# Antibody Fv design against a carboxymuconolactone decarboxylase-like protein

The target was a carboxymuconolactone decarboxylase-like domain-containing protein from Actinomycetes.

Target sequence (residues unprefixed below): MTASYETGERYLRGREVLASMNNDPDGLAFWRDVDPDVGPELDRLLGEHCFGDIWAGDGLDKRTRRIIVITTLANQNRMVQLHGHVKSALQQGFTKREILEIFRQLIAYAGFPTALSSVEVARNAFAEFDAETAAAETAAAEAAVQP

Starting Fv (heavy chain H:, light chain L:, each numbered sequentially): VH: DVQLQESGPSLVKPSQTLSLTCSVTGDSIAKKFWSWIRKFPGNRLEYMGYVFTRGGARYNPSLKSRISITRDTSKNQYYLDLNSVTTEDTATYYCANFVLDYWGQGTLVTVSA VL: DIVLTQSPATLSVTPGNSVSLSCRASQSILSELHWYQQKSHESPRLLIKYASSLVSGIPSRFSGSGSGTDFTLSINSVETEDFGMYFCQQDKKPPYTFGGGTKLEIK

Structure prediction before any mutation:
């Protein structure tokens, strides 16, 4: 059953923004299931407000917005969210070197501990991204040989 | 590498439904958006619409209620149905991923009596 | 709808010379403009994304510039394999749209 907000213009715009970055537009949908009332509200706010309104804005392109988010999460020590956004940046087309350069920049402005902790999280995210890419390629190869 | 391949009839009569299949290999269609685009004689490209992860779709308003895009994740395929076609629907039809960096080969569909 | 106007419609060039192709948007699309090449009987091939980011595997003689409403695809020292159609495409605002194309042909 599809909730009424899921067909609304702001929510769909948010999902299109995620898809335009090769991000899973349902990657935050697990919040929908944390509670029958709060879950759908969290999903709606993320889809409509975060992505549909803010990320879709005209002031900065999506690549710049990703850098701002990664920098903010790293400096606030939000390592769970940082891991997710590093993967999202790779999907969006950032190179691993570009992502590491963000953290190198933070040495000068947030110090070595912030930067080094972020690099460790990024290395784990890189490994996970690579494993997911390889698994998808293997599954596709196996499907291609099926009678 | 993601590969897409269109299949379906090359000739459709006016007023009938044009139905095409896109077969996708190299990635699962379940967690991504997938598009249909067409190129008219004279080189005009039109983005027709896309199917998204929960099986819904969003369409170019120019096609209104004539278009339906659906999917079958068990076959890793998605589909285009265009109802009530006219000769103005003669075009080469492409499937592609949402960001349009992987395209199928294209299939020419001629609408002719 | 956001209209993308490409000019010129046809551009004749001798191999070895350089060219620039224009795409103008009817309203700002920031840098969400992408360039495609399509040769006869082939699918479109992405060359440049986000106005200026060269896609991996595309020759460095291709470059893109611009933001807002005015965008340019440049080909330095055109090669015989470069002849064909070039399209710009925006994905800032649905419905997503393409330009009318520029045909690059041998002089």
């Amino acid at each position: 059953m599809t909730a009424s907000y899921e067909t609304g213009e702001r929510y769909l715009r948010g999902r299109e923004v995620l898809a335009s970055m090769n991000n899973d537009p349902d990657g935050l949908a697990f919040w929908r299931d944390v509670d029958p009332d709060v879950g759908p509200e969290l999903d709606r706010l993320l889809g409509e407000h975060c992505f549909g309104d803010i990320w879709a804005g005209d002031g900065l392109d999506k690549r710049t917005r990703r850098i701002i988010v990664i920098t903010t999460l790293a400096n606030q020590n939000r390592m769970v969210q940082l891991h997710g956004h590093v993967k999202s940046a790779l999907q969006q087309g950032f190179t691993k070197r570009e992502i590491l350069e963000i953290f190198r920049q933070l040495i000068a402005y947030a110090g070595f501990p912030t930067a080094l902790s972020s690099v460790e999280v990024a290395r784990n995210a890189f490994a996970e991204f690579d494993a997911e890419t390889a698994a998808a390629e293997t599954a596709a190869a196996e499907a291609a040989v099926q009678p | 590498d993601v590969q897409l391949q269109e299949s379906g009839p090359s000739l459709v009569k006016p007023s009938q439904t044009l139905s095409l299949t896109c077969s996708v290999t190299g990635d699962s269609i379940a967690k991504k958006f997938w598009s249909w685009i067409r190129k008219f004689p004279g080189n005009r490209l039109e983005y027709m619409g896309y199917v998204f992860t929960r099986g819904g779709a969003r369409y170019n308003p120019s096609l209104k209620s004539r278009i339906s895009i659906t999917r079958d994740t068990s076959k890793n395929q998605y589909y285009l149905d265009l109802n009530s076609v006219t000769t103005e629907d003669t075009a080469t039809y492409y499937c592609a991923n949402f960001v349009l960096d992987y395209w199928g080969q294209g299939t020419l569909v001629t609408v002719s009596a | 709808d956001i209209v993308l106007t490409q000019s010129p419609a046809t551009l004749s060039v001798t191999p070895g010379n350089s060219v620039s192709l224009s795409c103008r948007a009817s309203q700002s699309i920031l840098s969400e403009l992408h360039w495609y090449q399509q040769k006869s009987h082939e699918s479109p091939r992405l060359l440049i994304k986000y106005a200026s980011s060269l896609v991996s595997g595309i020759p460095s003689r291709f470059s893109g510039s611009g933001s807002g409403t005015d965008f340019t695809l440049s080909i330095n020292s055109v090669e015989t394999e470069d002849f064909g159609m070039y399209f710009c495409q925006q994905d800032k605002k649905p419905p997503y749209t393409f330009g009318g194309g520029t045909k690059l042909e041998i002089k």

All structures and binding effects described here were predicted by computation, and none was measured in a laboratory.

## Round 1: L:Leu30Arg

L:Leu30, in CDR-L1, rested against Asp58, Leu60 and Asp61 in a target loop. L:Leu30Arg was evaluated, and the predicted verdict was neutral, so the starting design remained the current lead.

The arginine kept only the contact with Asp58. Although the loop was acidic, no salt bridge formed, which may explain why the added charge brought no benefit.

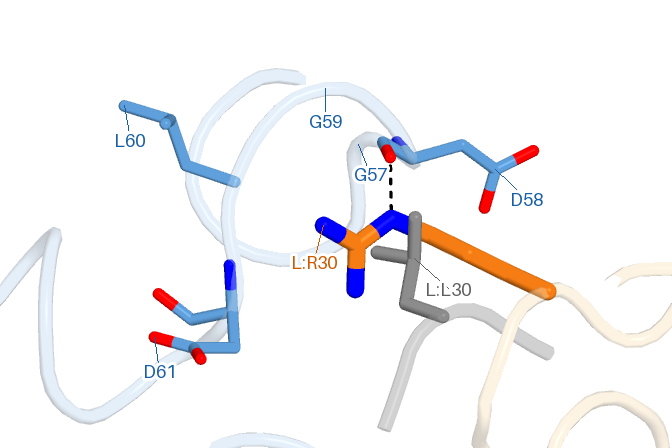
L:Leu30Arg beside the target loop from Gly57 to Asp61, with the old side chain in gray, the new one in orange and target residues in blue. Throughout, dashed lines are the polar contacts of just the one model drawn; a bond that most other predictions lack is treated as absent in the text.

## Round 2: L:Glu32Asp

L:Glu32, also in CDR-L1, formed a salt bridge with Lys62. Relative to the current lead, L:Glu32Asp made the Fv a better predicted binder, and it was carried forward.

The aspartate kept the bridge, while L:Ser31 gained a hydrogen bond to Asp61 and H:Arg58 gained contact with Leu12. The shorter, less flexible acid may have let the loop settle closer to the target.

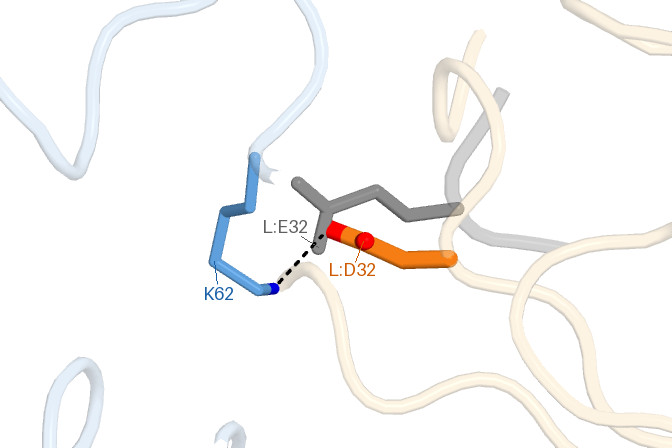
L:Glu32Asp with the target's Lys62.

## Round 3: H:Thr53Gln and H:Phe98Val

H:Thr53, in CDR-H2, hydrogen-bonded to Arg15 and Asp26 and touched Pro25. H:Phe98, in CDR-H3, lay against Glu16, Ala19 and Ser20 on a target helix. Following both mutations, the target was expected to be bound far worse than by the current lead, and they were dropped.

The complex could not be modelled reliably, leaving no new contacts to interpret. Either mutation, or both, could have been responsible.

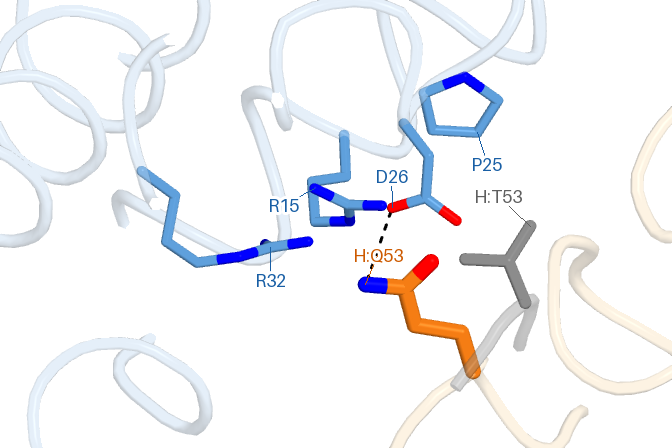
H:Thr53Gln with the target's Arg15, Pro25, Asp26 and Arg32.

## Round 4: H:Val99Asn

H:Val99, in CDR-H3, touched Ser20 and Asn22, where the helix gave way to a loop. The predicted effect of H:Val99Asn on binding was a probable wash, and valine stayed.

The asparagine still touched Ser20 and formed hydrogen bonds to Asn22 and the Ala19 backbone. These perhaps only repaid the cost of removing water from the amide.

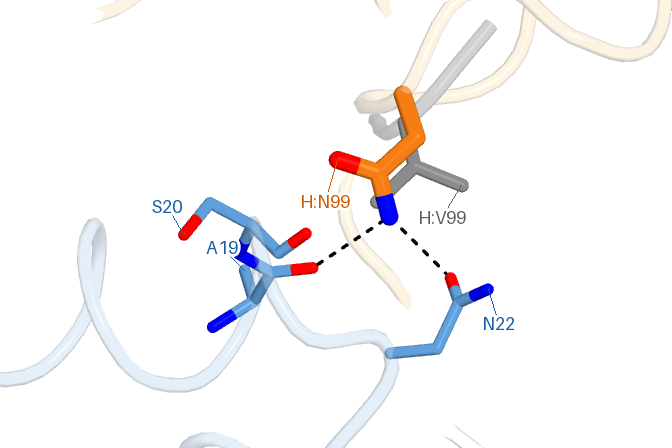
H:Val99Asn with the target's Ala19, Ser20 and Asn22.

## Round 5: H:Phe52Tyr, H:Gly56Ile and H:Ala57Thr

In CDR-H2, H:Phe52 leaned on Leu12, while H:Gly56 and H:Ala57 made no lasting target contact. The three mutations were evaluated together, and the predicted verdict was a gain. All entered the current lead.

H:Tyr52 now lay against Arg15 and Pro25, H:Ile56 reached Thr2, Thr7 and Leu12, and H:Thr57 grazed Leu12. H:Thr53 lost its hydrogen bonds to Arg15 and Asp26. Covering more surface with a nonpolar side chain where glycine had offered none plausibly helped, but no mutation was tested alone.

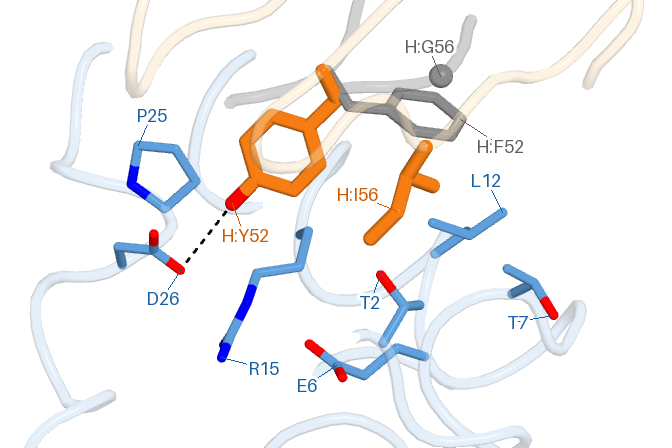
H:Phe52Tyr and H:Gly56Ile with the target's Thr2, Glu6, Thr7, Leu12, Arg15, Pro25 and Asp26.

## Round 6: H:Tyr50Trp

H:Tyr50, in CDR-H2, lay against Glu16 and hydrogen-bonded to it. Relative to the current lead, H:Tyr50Trp gave a roughly equivalent predicted binder and was not adopted.

Tryptophan, likewise an aromatic hydrogen-bond donor, preserved both interactions and also reached Leu12. However, H:Ile56 lost Thr7 and Leu12, and H:Phe33 lost Glu16. The larger ring seemed to redistribute the packing without improving it.

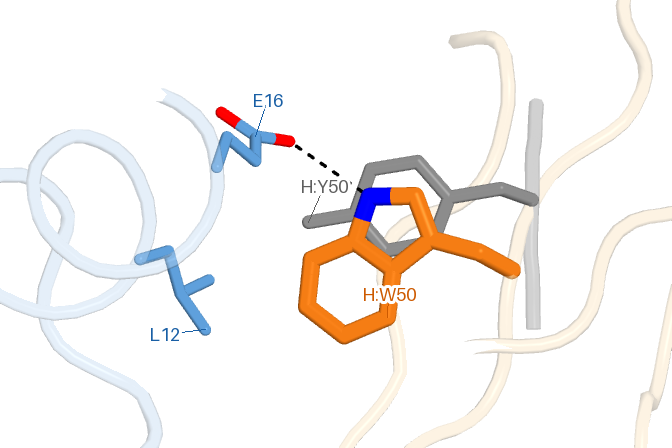
H:Tyr50Trp with the target's Leu12 and Glu16.

## Round 7: H:Tyr52Phe and H:Phe98Ala

H:Tyr52 touched Arg15 and Pro25, and H:Phe98 covered Glu16, Ala19 and Ser20. With both mutations, the target was expected to be bound worse than by the current lead, so neither was kept.

H:Phe52 retained the tyrosine's contacts and added Asp26, but H:Ala98 only brushed Ala19, and H:Ile56 slipped off Thr7 and Leu12. Thinner packing along the helix was a possible cause, though the missing hydroxyl could also have mattered.

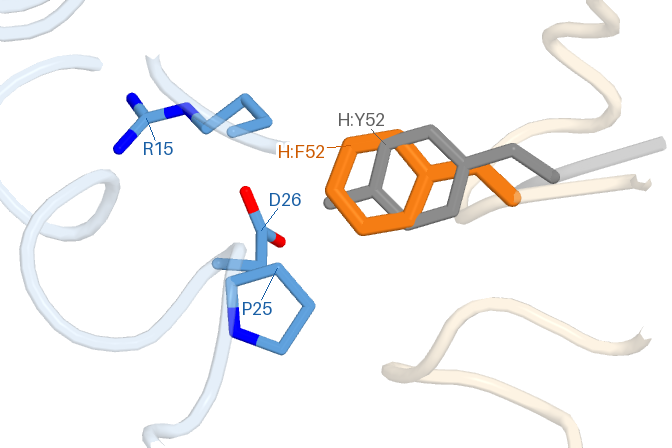
H:Tyr52Phe with the target's Arg15, Pro25 and Asp26.

## Round 8: H:Tyr50Lys, H:Thr57Ala and H:Val99Ile

H:Tyr50 held Glu16 through packing and a hydrogen bond, H:Thr57 grazed Leu12, and H:Val99 touched Ser20. The modelled effect of these mutations was a probable impairment, and the current lead stood.

H:Lys50 formed a salt bridge with Glu16, H:Ala57 had no stable contact, and H:Ile99 still touched Ser20. H:Tyr52 left Arg15 and Pro25 for Leu12 and Glu16. The salt bridge may not have made up for the lost ring and this rearrangement, although the other mutations could have contributed.

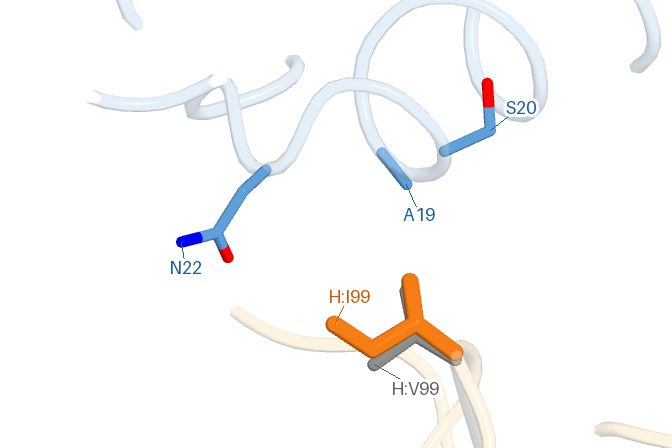
H:Val99Ile with the target's Ala19, Ser20 and Asn22.

## Round 9: H:Tyr50Phe, H:Thr53Ser and L:Asp32Asn

H:Tyr50 hydrogen-bonded to Glu16, H:Thr53 had no persistent contact at this stage, and L:Asp32 paired with Lys62. The set was evaluated, and the predicted verdict was a large loss. It was discarded.

No trustworthy binding mode emerged. Each substitution was conservative in shape, but the set removed both the hydroxyl that bonded to Glu16 and the charge facing Lys62. Weakening both chains' polar anchors at once was a plausible explanation.

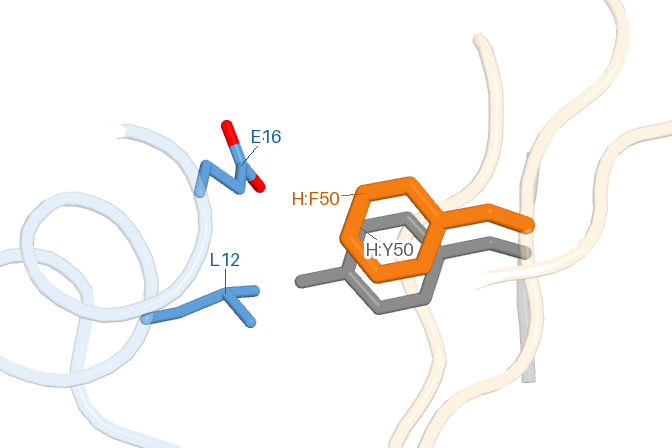
H:Tyr50Phe with the target's Leu12 and Glu16.

## Round 10: H:Phe98Leu and H:Val99Pro

In CDR-H3, H:Phe98 lay along Glu16, Ala19 and Ser20, and H:Val99 touched Ser20. Relative to the current lead, the two mutations produced a better predicted binder, and both were carried forward.

H:Leu98 made only slight contact with Ala19, whereas H:Pro99 fitted against Ala19, Ser20 and Asn22. H:Lys32 gained contact with Pro25 and a backbone hydrogen bond to Asp26, which H:Tyr52 now touched too. Proline may have stiffened the short loop in a suitable shape, though its effect was not separated from leucine's. Close packing by residue H:98 was apparently dispensable in this setting.

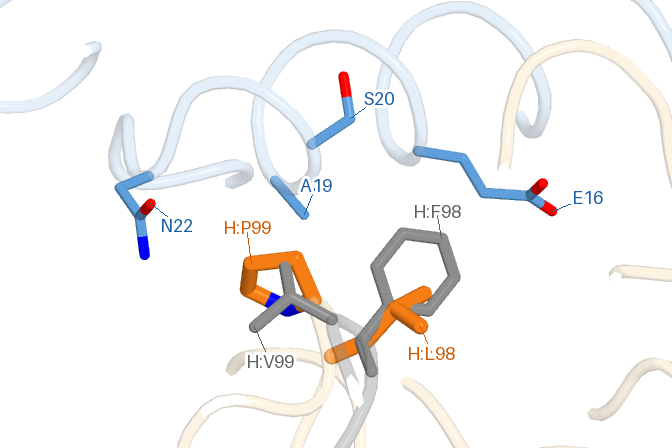
H:Phe98Leu and H:Val99Pro with the target's Glu16, Ala19, Ser20 and Asn22.

## Round 11: H:Thr53Val, H:Arg58Lys and L:Asp32Pro

H:Thr53 was again hydrogen-bonded to Asp26, H:Arg58 formed salt bridges with Glu9 and Glu16, and L:Asp32 paired with Lys62. After these mutations, the target was expected to be bound far worse than by the current lead, and they were rejected.

The Fv could not be placed on the target with confidence. Valine lacked threonine's hydroxyl, lysine lacked the broad guanidinium group suited to spanning acids, and proline removed a charge while constraining the backbone. Any of these might have contributed.

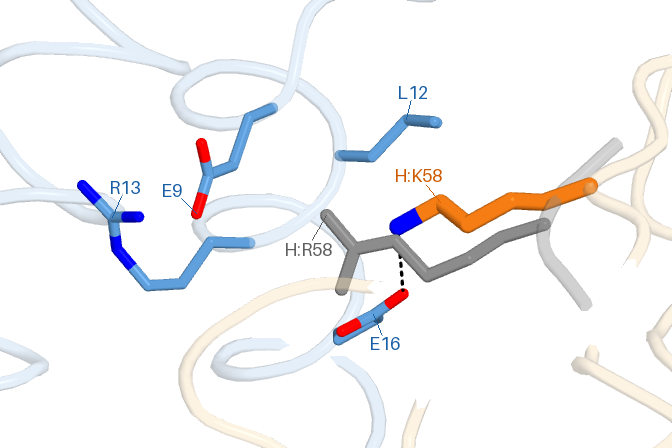
H:Arg58Lys with the target's Glu9, Leu12, Arg13 and Glu16.

## Round 12: H:Tyr50Arg, H:Pro99Asn and L:Ser53Lys

H:Tyr50 engaged Glu16, H:Pro99 sat against Ala19, Ser20 and Asn22, and L:Ser53, in CDR-L2, skimmed Gly93. The predicted effect of the combination was a probable large impairment, and the current lead was retained.

The Fv shifted on the target. H:Arg50 formed a salt bridge with Glu16 and L:Lys53 with Asp61, but H:Asn99 touched only Ser20, and H:Lys32 lost Pro25 and Asp26. The new charge pairs seemingly came at the expense of overall fit.

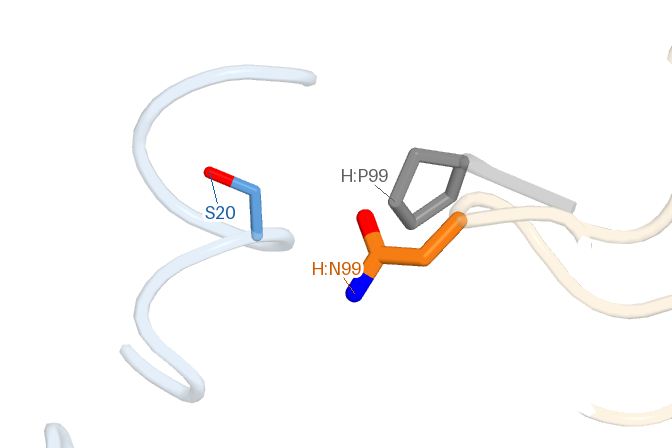
H:Pro99Asn with the target's Ser20, the old binder overlaid on the new pose.

## Round 13: H:Tyr50Asp

The ring of H:Tyr50 still rested on Glu16 and donated a hydrogen bond to it. H:Tyr50Asp was evaluated alone, and the predicted verdict was a large loss. Tyrosine stayed.

The aspartate made no sustained target contact. H:Thr53 also lost Asp26, and H:Arg58 lost its bridge to Glu9. Removing the ring and its donor while placing a negative charge near Glu16 likely unsettled the surrounding network.

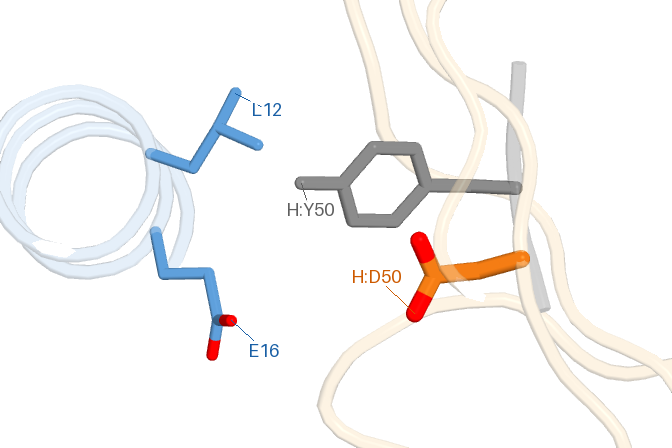
H:Tyr50Asp with the target's Leu12 and Glu16.

## Round 14: H:Tyr50Arg and H:Thr53Lys

H:Tyr50 and H:Thr53 touched and hydrogen-bonded to Glu16 and Asp26, respectively. Relative to the current lead, the double mutant was a far poorer predicted binder and was set aside.

H:Arg50 formed a salt bridge with Glu16, and H:Lys53 formed one with Asp24 while still touching Asp26. As in round 12, H:Lys32 lost its hold on Pro25 and Asp26. The shared H:Tyr50Arg was therefore a suspect, but it was never tested alone.

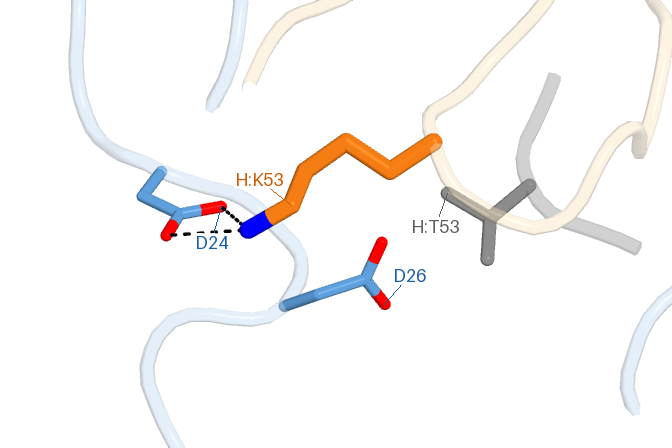
H:Thr53Lys with the target's Asp24 and Asp26.

## Final design and what the target favored

The best design came from round 10 and carried L:Glu32Asp, H:Phe52Tyr, H:Gly56Ile, H:Ala57Thr, H:Phe98Leu and H:Val99Pro. It was predicted to bind far better than the starting Fv, with a confidently modelled interface.

Final sequence: VH: DVQLQESGPSLVKPSQTLSLTCSVTGDSIAKKFWSWIRKFPGNRLEYMGYVYTRGITRYNPSLKSRISITRDTSKNQYYLDLNSVTTEDTATYYCANLPLDYWGQGTLVTVSA VL: DIVLTQSPATLSVTPGNSVSLSCRASQSILSDLHWYQQKSHESPRLLIKYASSLVSGIPSRFSGSGSGTDFTLSINSVETEDFGMYFCQQDKKPPYTFGGGTKLEIK

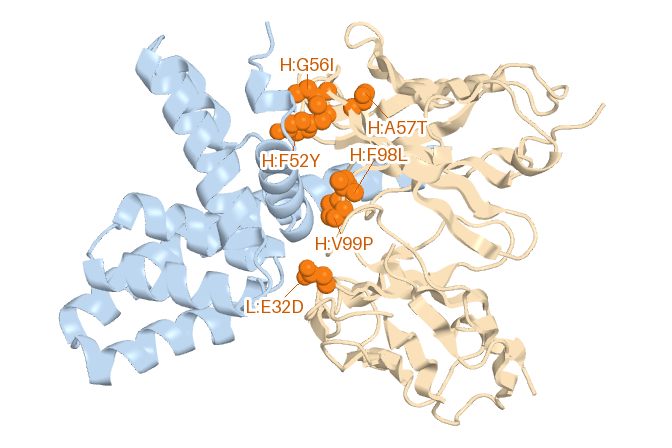
The whole final complex, with the target in pale blue, the binder in pale orange and side chains that differ from the start as orange spheres.

The predictions favored an interface built around the target's Glu16. It called for an aromatic hydrogen-bond donor at H:50, either tyrosine or tryptophan, and was also held by H:Phe33, H:Arg58 and L:Tyr96. On the light chain, they favored an acid at L:32 facing Lys62, with aspartate ahead of glutamate, while L:Lys92 paired with Asp58.

The improved designs also covered more of the neighboring surface: H:Ile56 against Thr2, Thr7 and Leu12, H:Tyr52 against Arg15 and Pro25, and H:Pro99 against Ala19, Ser20 and Asn22. These arrived in groups, so their individual worth remained uncertain. The small hydroxyl side chain of H:Thr53 appeared to suit Asp26.

The predictions argued most clearly against aspartate at H:50. Designs with a basic residue there, a replacement for H:Thr53 or an uncharged L:32 also fared worse, though always alongside other mutations. Despite the target's acidic surface, they favored keeping the existing polar anchors and fitting closely around them over adding positive charge.